# Designing a minibinder against mugwort profilin-1

The site on profilin-1 from Artemisia vulgaris poses a problem of mixed chemistry. Hydrophobic side chains on its β-strands lie among lysines, a glutamine and exposed backbone groups, with a proline-bearing loop alongside. A binder has to cover the greasy parts without stranding the polar ones. All structures and outcomes here are computed, and no experiment supports the judgments about binding.

Target sequence: SWQTYVDDHLMCDIEGTGQHLTSAAIFGTDGTVWAKSASFPEFKPNEIDAIIKEFNEAGQLAPTGLFLGGAKYMVIQGEAGAVIRGKKGAGGICIKKTGQAMVFGIYDEPVAPGQCNMVVERLGDYLLDQGM

Starting binder, 78 residues: MSREERRRFEEEVARRREELRRRLEEAARGRGEFGELARWILEGIEDLNPDEFDLFVRNNPAYVERVLRRGREELRRQ

This is the structural model for those sequences.
Amino acid sequence: SWQTYVDDHLMCDIEGTGQHLTSAAIFGTDGTVWAKSASFPEFKPNEIDAIIKEFNEAGQLAPTGLFLGGAKYMVIQGEAGAVIRGKKGAGGICIKKTGQAMVFGIYDEPVAPGQCNMVVERLGDYLLDQGM
Amino acid sequence: MSREERRRFEEEVARRREELRRRLEEAARGRGEFGELARWILEGIEDLNPDEFDLFVRNNPAYVERVLRRGREELRRQ
Repeated sequence: SWQTYVDDHLMCDIEGTGQHLTSAAIFGTDGTVWAKSASFPEFKPNEIDAIIKEFNEAGQLAPTGLFLGGAKYMVIQGEAGAVIRGKKGAGGICIKKTGQAMVFGIYDEPVAPGQCNMVVERLGDYLLDQGM
Repeated sequence: MSREERRRFEEEVARRREELRRRLEEAARGRGEFGELARWILEGIEDLNPDEFDLFVRNNPAYVERVLRRGREELRRQ
């Protein structure tokens, strides 16, 4: 199930470090929630719509910030159509788009940005390999 | 990347960060919209490691320049 992907592959222990993402979710590219961790913030539809728009045309969120659940992230990287990475203090967010899905990971200290990116993008790449 | 290339990269980032910080600090004195944006960016870049800073600047050049330009204009009107 999609919930199993969130619980076992996103919220898992990160490479034996004992560390975990703060929250995670998988959305369809149409903005529909497929699964989310219990800790995933209460989001608004317009926040998800803005993320979808950023994937369709990079550069939309830099002037305004990436908002999710009332938190505001500075967009530091985008791979057009594929990855959005944002920072908020020592924490951040990584969003990986596939053909049909968007995989979200949110982290805080002591999780490093690279750890979050690896976990999120690894699942995203797996889904791409499966034709999703 | 070799150790020498990495060292040069980090030194270049440090130089660019200091220059951007200075420009943002000036714009951040403004009381308008672009002063607020400059303060937002200024706080954000202080948390970035060298690789993240390089990516931010390379991916957002027009936005950063617009904030700096408009911030200077706002400040002159104060």

At the start, binder W40 and I41 in helix 2 rest on target M74. The binder's loop residue L48 and helix 3 residues E52 and F56 surround target I76, while N59 hydrogen-bonds to its backbone. Binder Y63 in helix 4 covers target A62 and P63. Every replacement is in the binder, and each mutant is built on and compared with the baseline, the best design up to that point.

## L48I

L48I is predicted to be harmful. Leucine in this loop lies against target I76 and K87, and with isoleucine the model finds no reliable placement for the binder. The two are equal in size, so branching closer to the backbone may be the difficulty. The baseline stands.

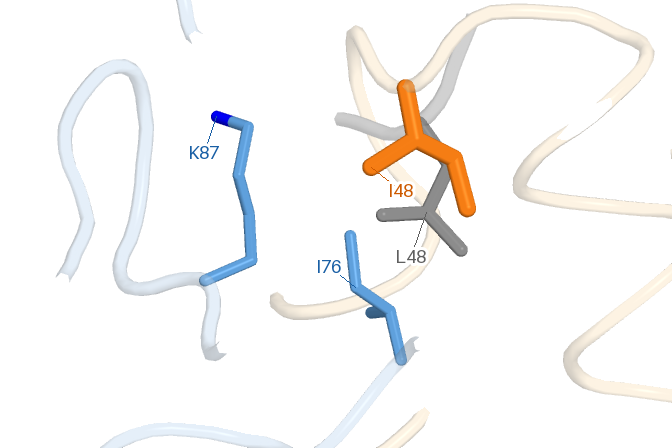
L48I beside target I76 and K87, with the old side chain in gray, the new one in orange and target residues in blue. These views use one predicted model apiece and draw its polar contacts as dashes; the text goes by what most predictions agree on, which may be fewer bonds.

## I41L

I41L is predicted to be harmless, but brings no gain and is not kept. Isoleucine in helix 2 rests on target M74, whereas leucine only grazes it, suggesting that this contact contributes little.

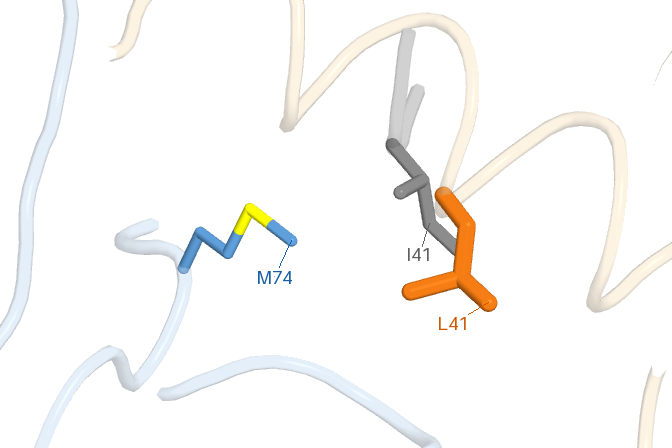
I41L next to target M74.

## L37A and L48N

L37A with L48N ranks worse and is dropped. Binder L37 only brushes target P63, while L48 sits against target I76 and K87; the mutant has no dependable pose. A polar amide is a plausible misfit beside isoleucine, although either replacement could contribute.

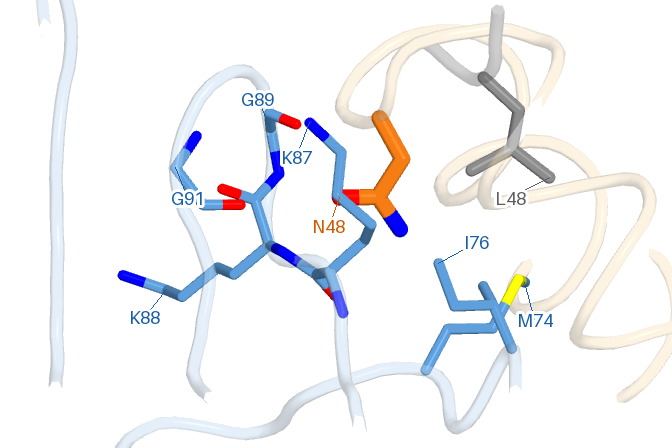
L48N laid onto the earlier design's pose, with target M74, I76, K87, K88, G89 and G91.

## E52D and N60H

Combining E52D and N60H gives a poorer predicted binder, so the baseline stays. E52 in helix 3 lies along target I76, K87 and P113, and loop residue N60 skims target A62, V75 and I76. The mutant cannot be placed with confidence, which leaves the cause unresolved.

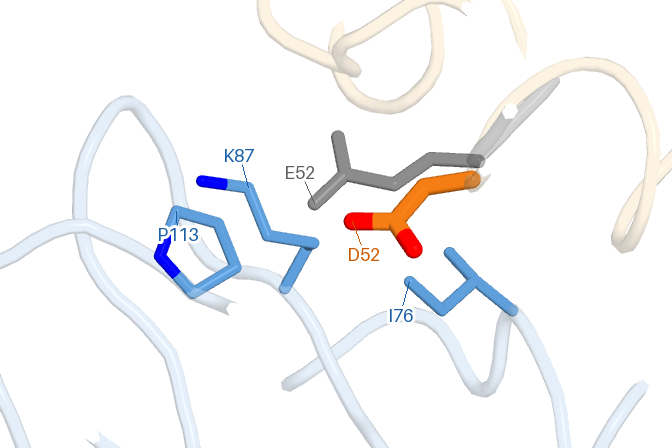
E52D with target I76, K87 and P113.

## L37V

L37V leaves the ranking about level and is not adopted. The shorter valine gives up leucine's faint touch on target P63, while binder L48 picks up target M74. So marginal a contact is apparently cheap to lose.

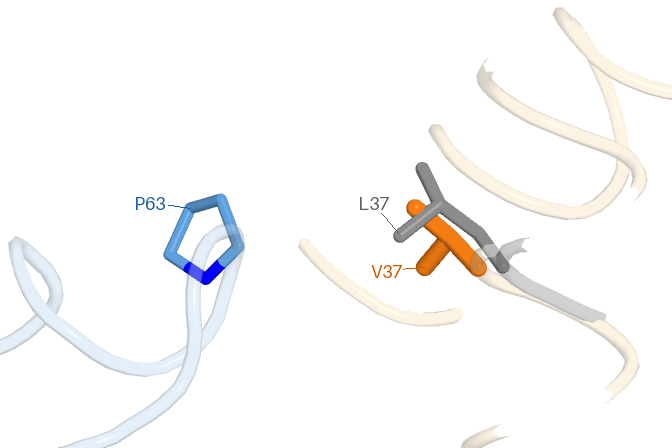
L37V near target P63.

## L37M and L55M

With L37M and L55M, the design is more likely to bind, by the model. M37 settles onto target P63, which leucine hardly reached. In helix 3, M55 keeps leucine's contact with target Q77 and adds I76, and binder L48 gains target M74. Methionine's long, flexible chain may reach surface that leucine cannot, though the credit belongs to the pair. Both enter the baseline.

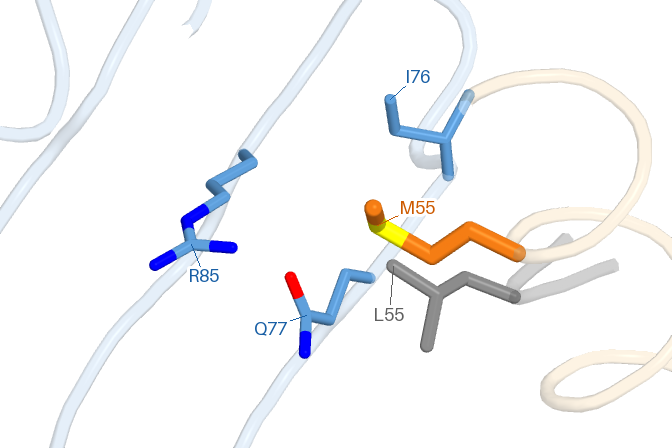
L55M with target I76, Q77 and R85.

## L48M and F56A

The predicted effect of L48M with F56A is strongly negative, and neither is kept. Both original side chains cover target M74 and I76, and without them no convincing pose emerges. Removing the phenyl ring probably leaves a hydrophobic gap, but the methionine may also be at fault.

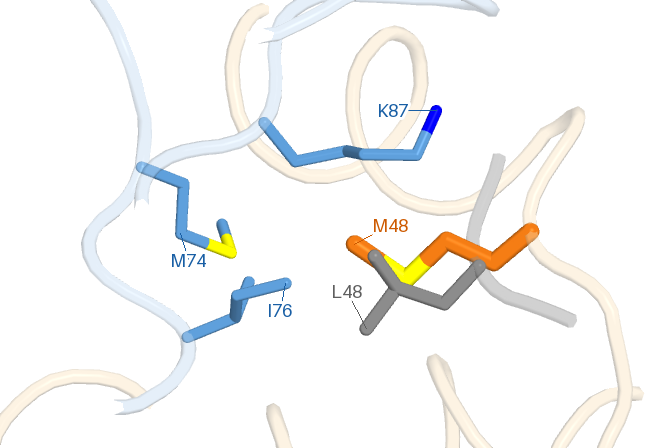
L48M with target M74, I76 and K87.

## L48A

L48A ranks far worse and is discarded. Leucine spans target M74, I76 and K87, and cutting it to a methyl group leaves the binder without a settled position. Together with L48I, this suggests that both reach and shape matter here.

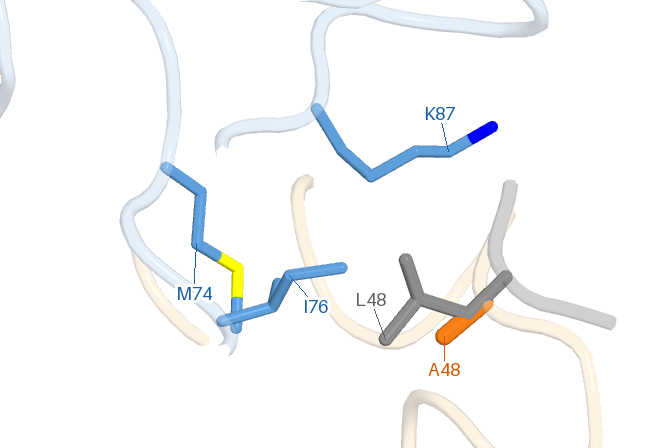
L48A facing target M74, I76 and K87.

## E52D and M55A

E52D together with M55A is predicted to be very harmful, leaving the baseline unchanged. Both shorten helix 3 side chains that meet target I76, and M55 also covers target Q77. The model offers no trustworthy complex. Lost hydrophobic cover is a reasonable explanation, but it cannot be assigned to one position.

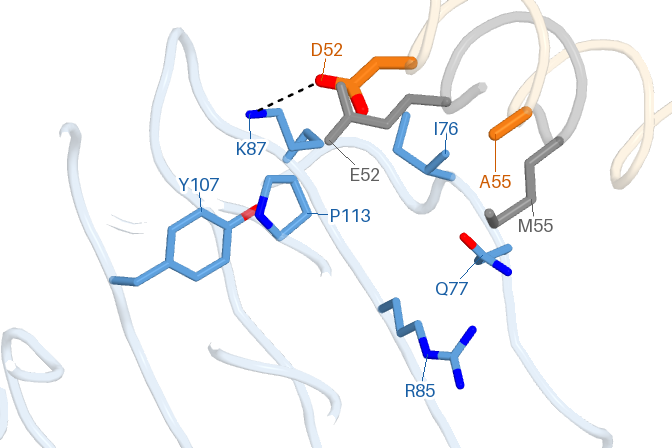
E52D and M55A with target I76, Q77, R85, K87, Y107 and P113.

## M37F and D47E

The mutant carrying M37F and D47E ranks worse and is set aside. Phenylalanine makes only glancing contact with target P63, where methionine sat closely. At the end of helix 2, E47 turns aspartate's contact with target G89 into a hydrogen bond to its backbone. The new bond may not repay the looser fit on the proline.

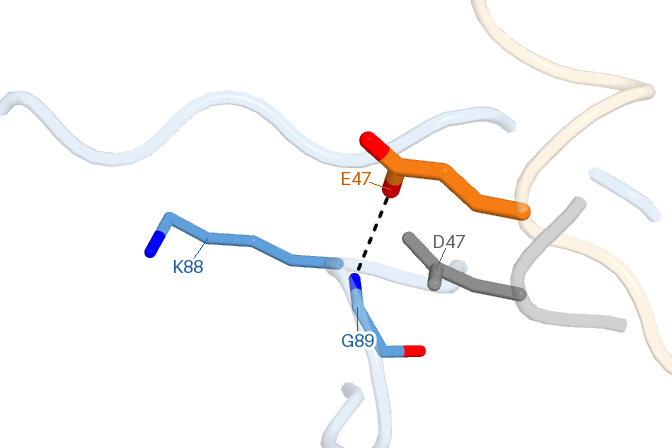
D47E beside target K88 and G89.

## D47P, L48K and N60D

D47P, L48K and N60D make the design much less likely to bind, by the model, and all are dropped. No reliable pose remains. Proline constrains the backbone that faced target G89, lysine brings charge to target M74 and I76 near the positive K87, and aspartate adds charge near target V75. Any of these could be costly.

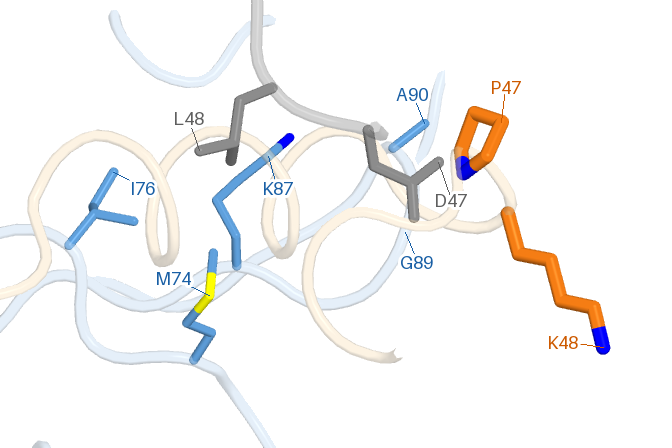
L48K and D47P laid onto the earlier design's pose, with target M74, I76, K87, G89 and A90.

## W40Y and E52D

W40Y paired with E52D yields a far poorer predicted binder, which is not kept. Tryptophan covers target G65, K72, Y73 and M74, while glutamate reaches target I76, K87 and P113. The mutant's placement is uncertain, so contacts cannot show whether the new hydroxyl, the smaller ring or the shorter acid matters.

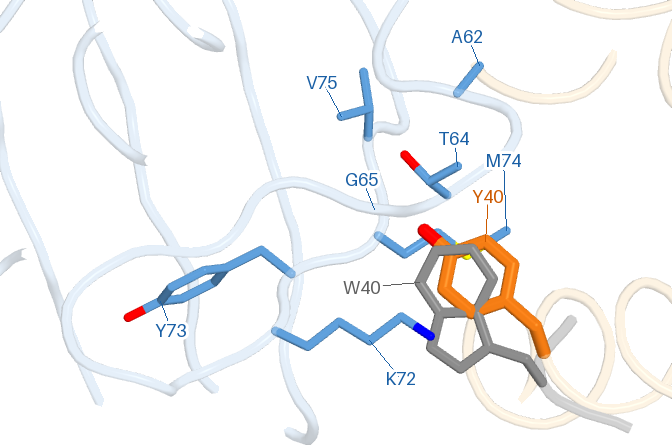
W40Y with target A62, T64, G65, K72, Y73, M74 and V75.

## F56L and Y63V

F56L with Y63V ranks far better and becomes the baseline. Both side chains touch less: L56 keeps target I76 but leaves M74, and V63 keeps target P63 but leaves A62. Binder W40, however, gains target P63 and T64 and a hydrogen bond to the backbone of A62. Elsewhere, binder D47, L48 and E52 lose target G89, M74 and P113, respectively. Removing bulk may let helix 2 sit closer to the target loop.

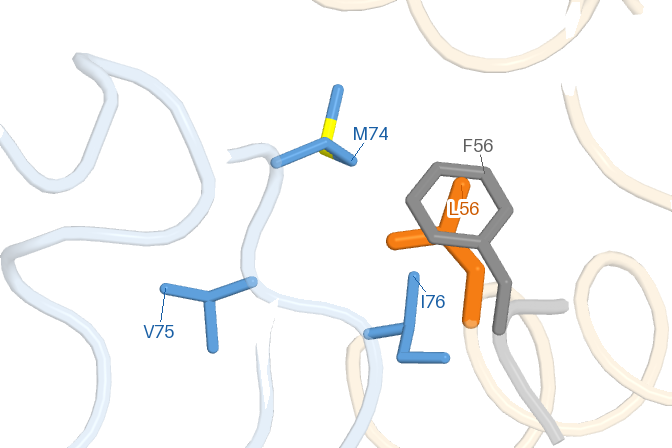
F56L with target M74, V75 and I76.

## L56F and V63L

L56F plus V63L has a large negative predicted effect, and the baseline holds. F56 regains target M74, and L63 still meets target P63. Yet binder W40 loses its hydrogen bond to target A62, and binder I41 leaves target P63. The added bulk, taken together, may push helix 2 off the loop.

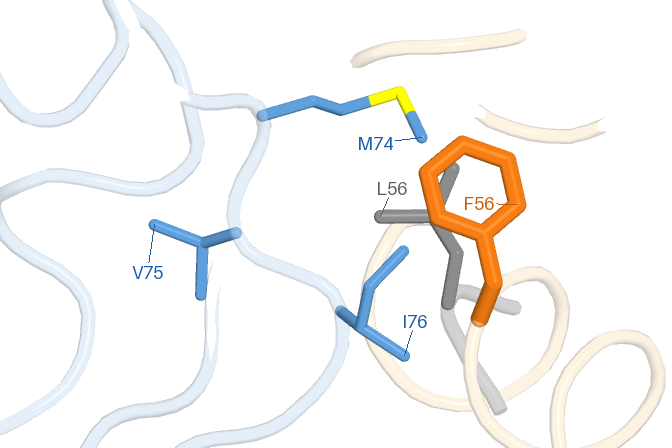
L56F with target M74, V75 and I76.

## W40F, L56F and N60H

W40F, L56F and N60H together are predicted to be helpful, and all carry forward. F40 gives up the A62 hydrogen bond and the Y73 contact but still covers target P63, T64, G65, K72 and M74. F56 adds target M74, and H60 presses on target A62, V75 and I76, which asparagine only skimmed. Binder M37 gains target T64, while L48 trades target K87 for M74.

Phenylalanine at 56 is therefore acceptable in this setting. That casts suspicion on V63L in the previous mutant, without isolating it.

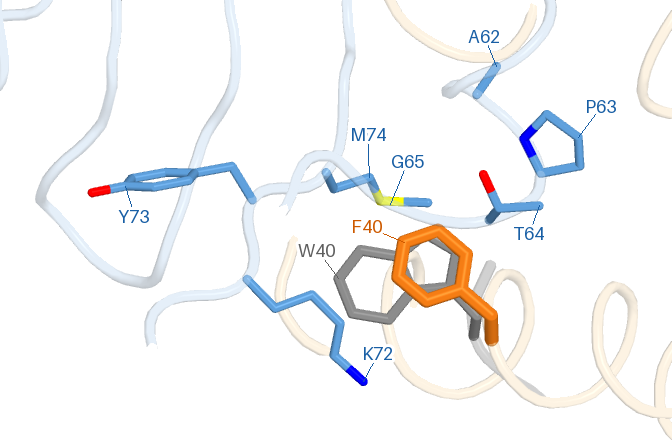
W40F with target A62, P63, T64, G65, K72, Y73 and M74.

## F40L and F56W

F40L with F56W ranks far worse and is rejected. Of phenylalanine's broad footprint, L40 keeps only target T64 and a new hydrogen bond from its backbone to target K72. W56 reaches the same target M74 and I76 as before, but binder L48 loses I76. A new salt bridge from binder E43 to target K72 does not rescue the design. One side chain may be too small and the other too large.

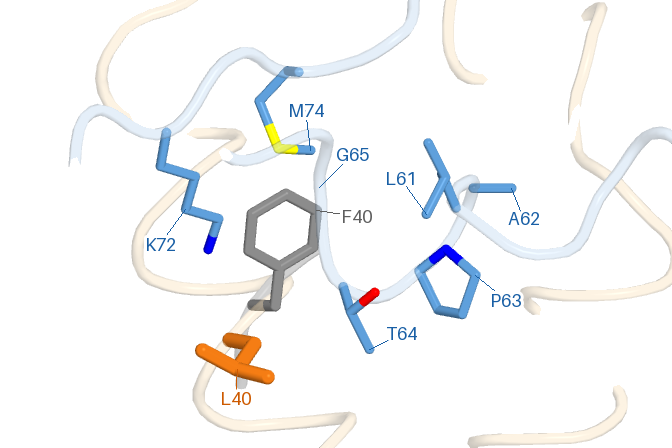
F40L with target L61, A62, P63, T64, G65, K72 and M74.

## M37T and M55N

By the model, M37T and M55N leave the design far less likely to bind, so both methionines stay. T37 keeps target P63 but loses T64, and binder I41 slips off P63. N55 stays against target Q77 and adds a hydrogen bond to it. That bond seems a poor exchange for the nonpolar reach of the two methionines.

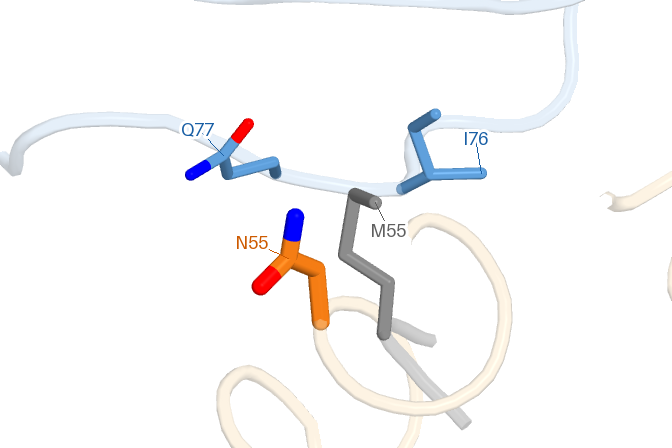
M55N beside target I76 and Q77.

## E52D

E52D alone gives a better predicted binder and joins the baseline. Like glutamate in this design, aspartate lies against target I76 and K87 and forms a salt bridge with K87. Binder E43 also gains a salt bridge with target K72, perhaps through a small shift in pose; the contacts at 52 do not explain the gain. The earlier losses involving E52D may reflect its partner replacements or the different baselines.

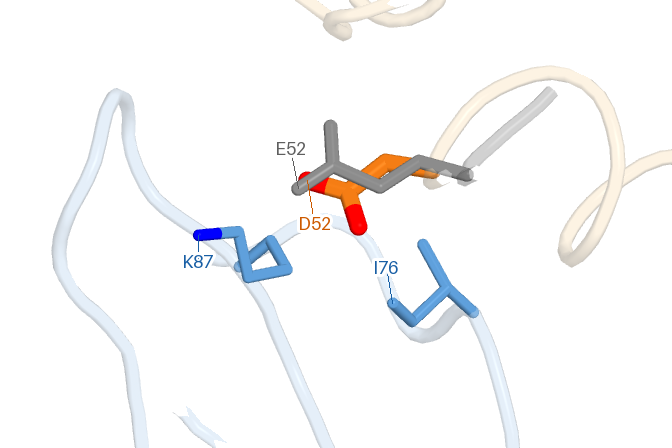
E52D with target I76 and K87.

## F40H, G44S and L48W

The predicted effect of F40H, G44S and L48W is heavily negative, and none is retained. H40 hydrogen-bonds to the backbone of target T64 and touches K72, but abandons P63, G65 and M74. S44 in helix 2 meets target M74, which glycine scarcely did. W48 keeps target M74 and I76, while binder D52 loses I76. Reduced hydrophobic cover at 40 and crowding at 48 are both plausible causes.

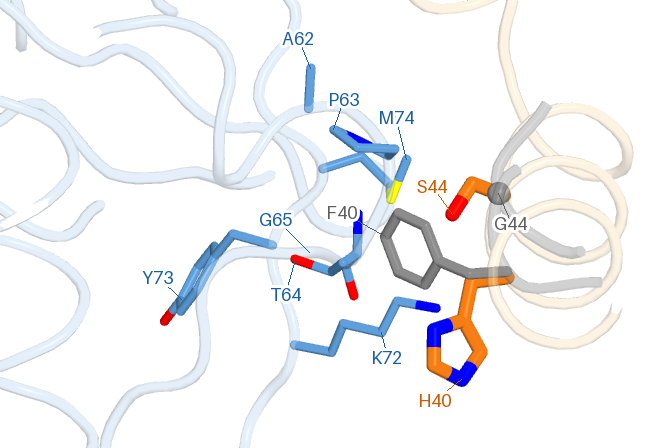
F40H and G44S with target A62, P63, T64, G65, K72, Y73 and M74.

## The final design

The best design overall is the baseline reached with E52D alone. It differs from the start by L37M, W40F, E52D, L55M, N60H and Y63V, ranks far better, and has a confidently predicted interface.

Final sequence: MSREERRRFEEEVARRREELRRRLEEAARGRGEFGEMARFILEGIEDLNPDDFDMFVRNHPAVVERVLRRGREELRRQ

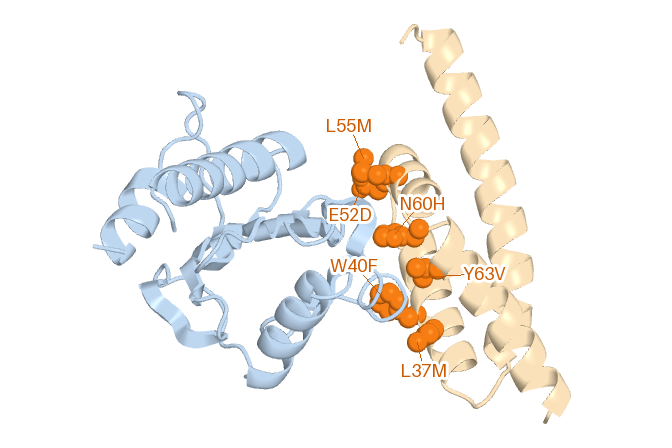
The whole final complex, with the target in pale blue, the binder in pale orange and side chains that differ from the start as orange spheres.

## What this target wants

The predictions favor well-fitted hydrophobic cover of target M74 and I76, supplied by binder L48 and F56, with M55 extending to target Q77. Leucine at 48 has the clearest support, since both single replacements rank worse. Leucine also serves at 56.

Along the target loop from P63 to G65, the predictions favor a large, mostly nonpolar ring at binder 40, methionine at 37 and a compact valine at 63, though these preferences come mainly from combined replacements. Polar groups complete the modelled interface: binder E43 and D52 pair with target K72 and K87, and binder N59 and H60 hydrogen-bond to the backbones of target I76 and V75.

The patterns to avoid, by the model, are shrinking 48, placing polar side chains there, cutting 55 or 56 to alanine, and crowding 48 or 56 with tryptophan, with only the first tested alone. Mutants that gain a hydrogen bond while giving up hydrophobic cover repeatedly rank worse, so the predictions favor securing that cover first.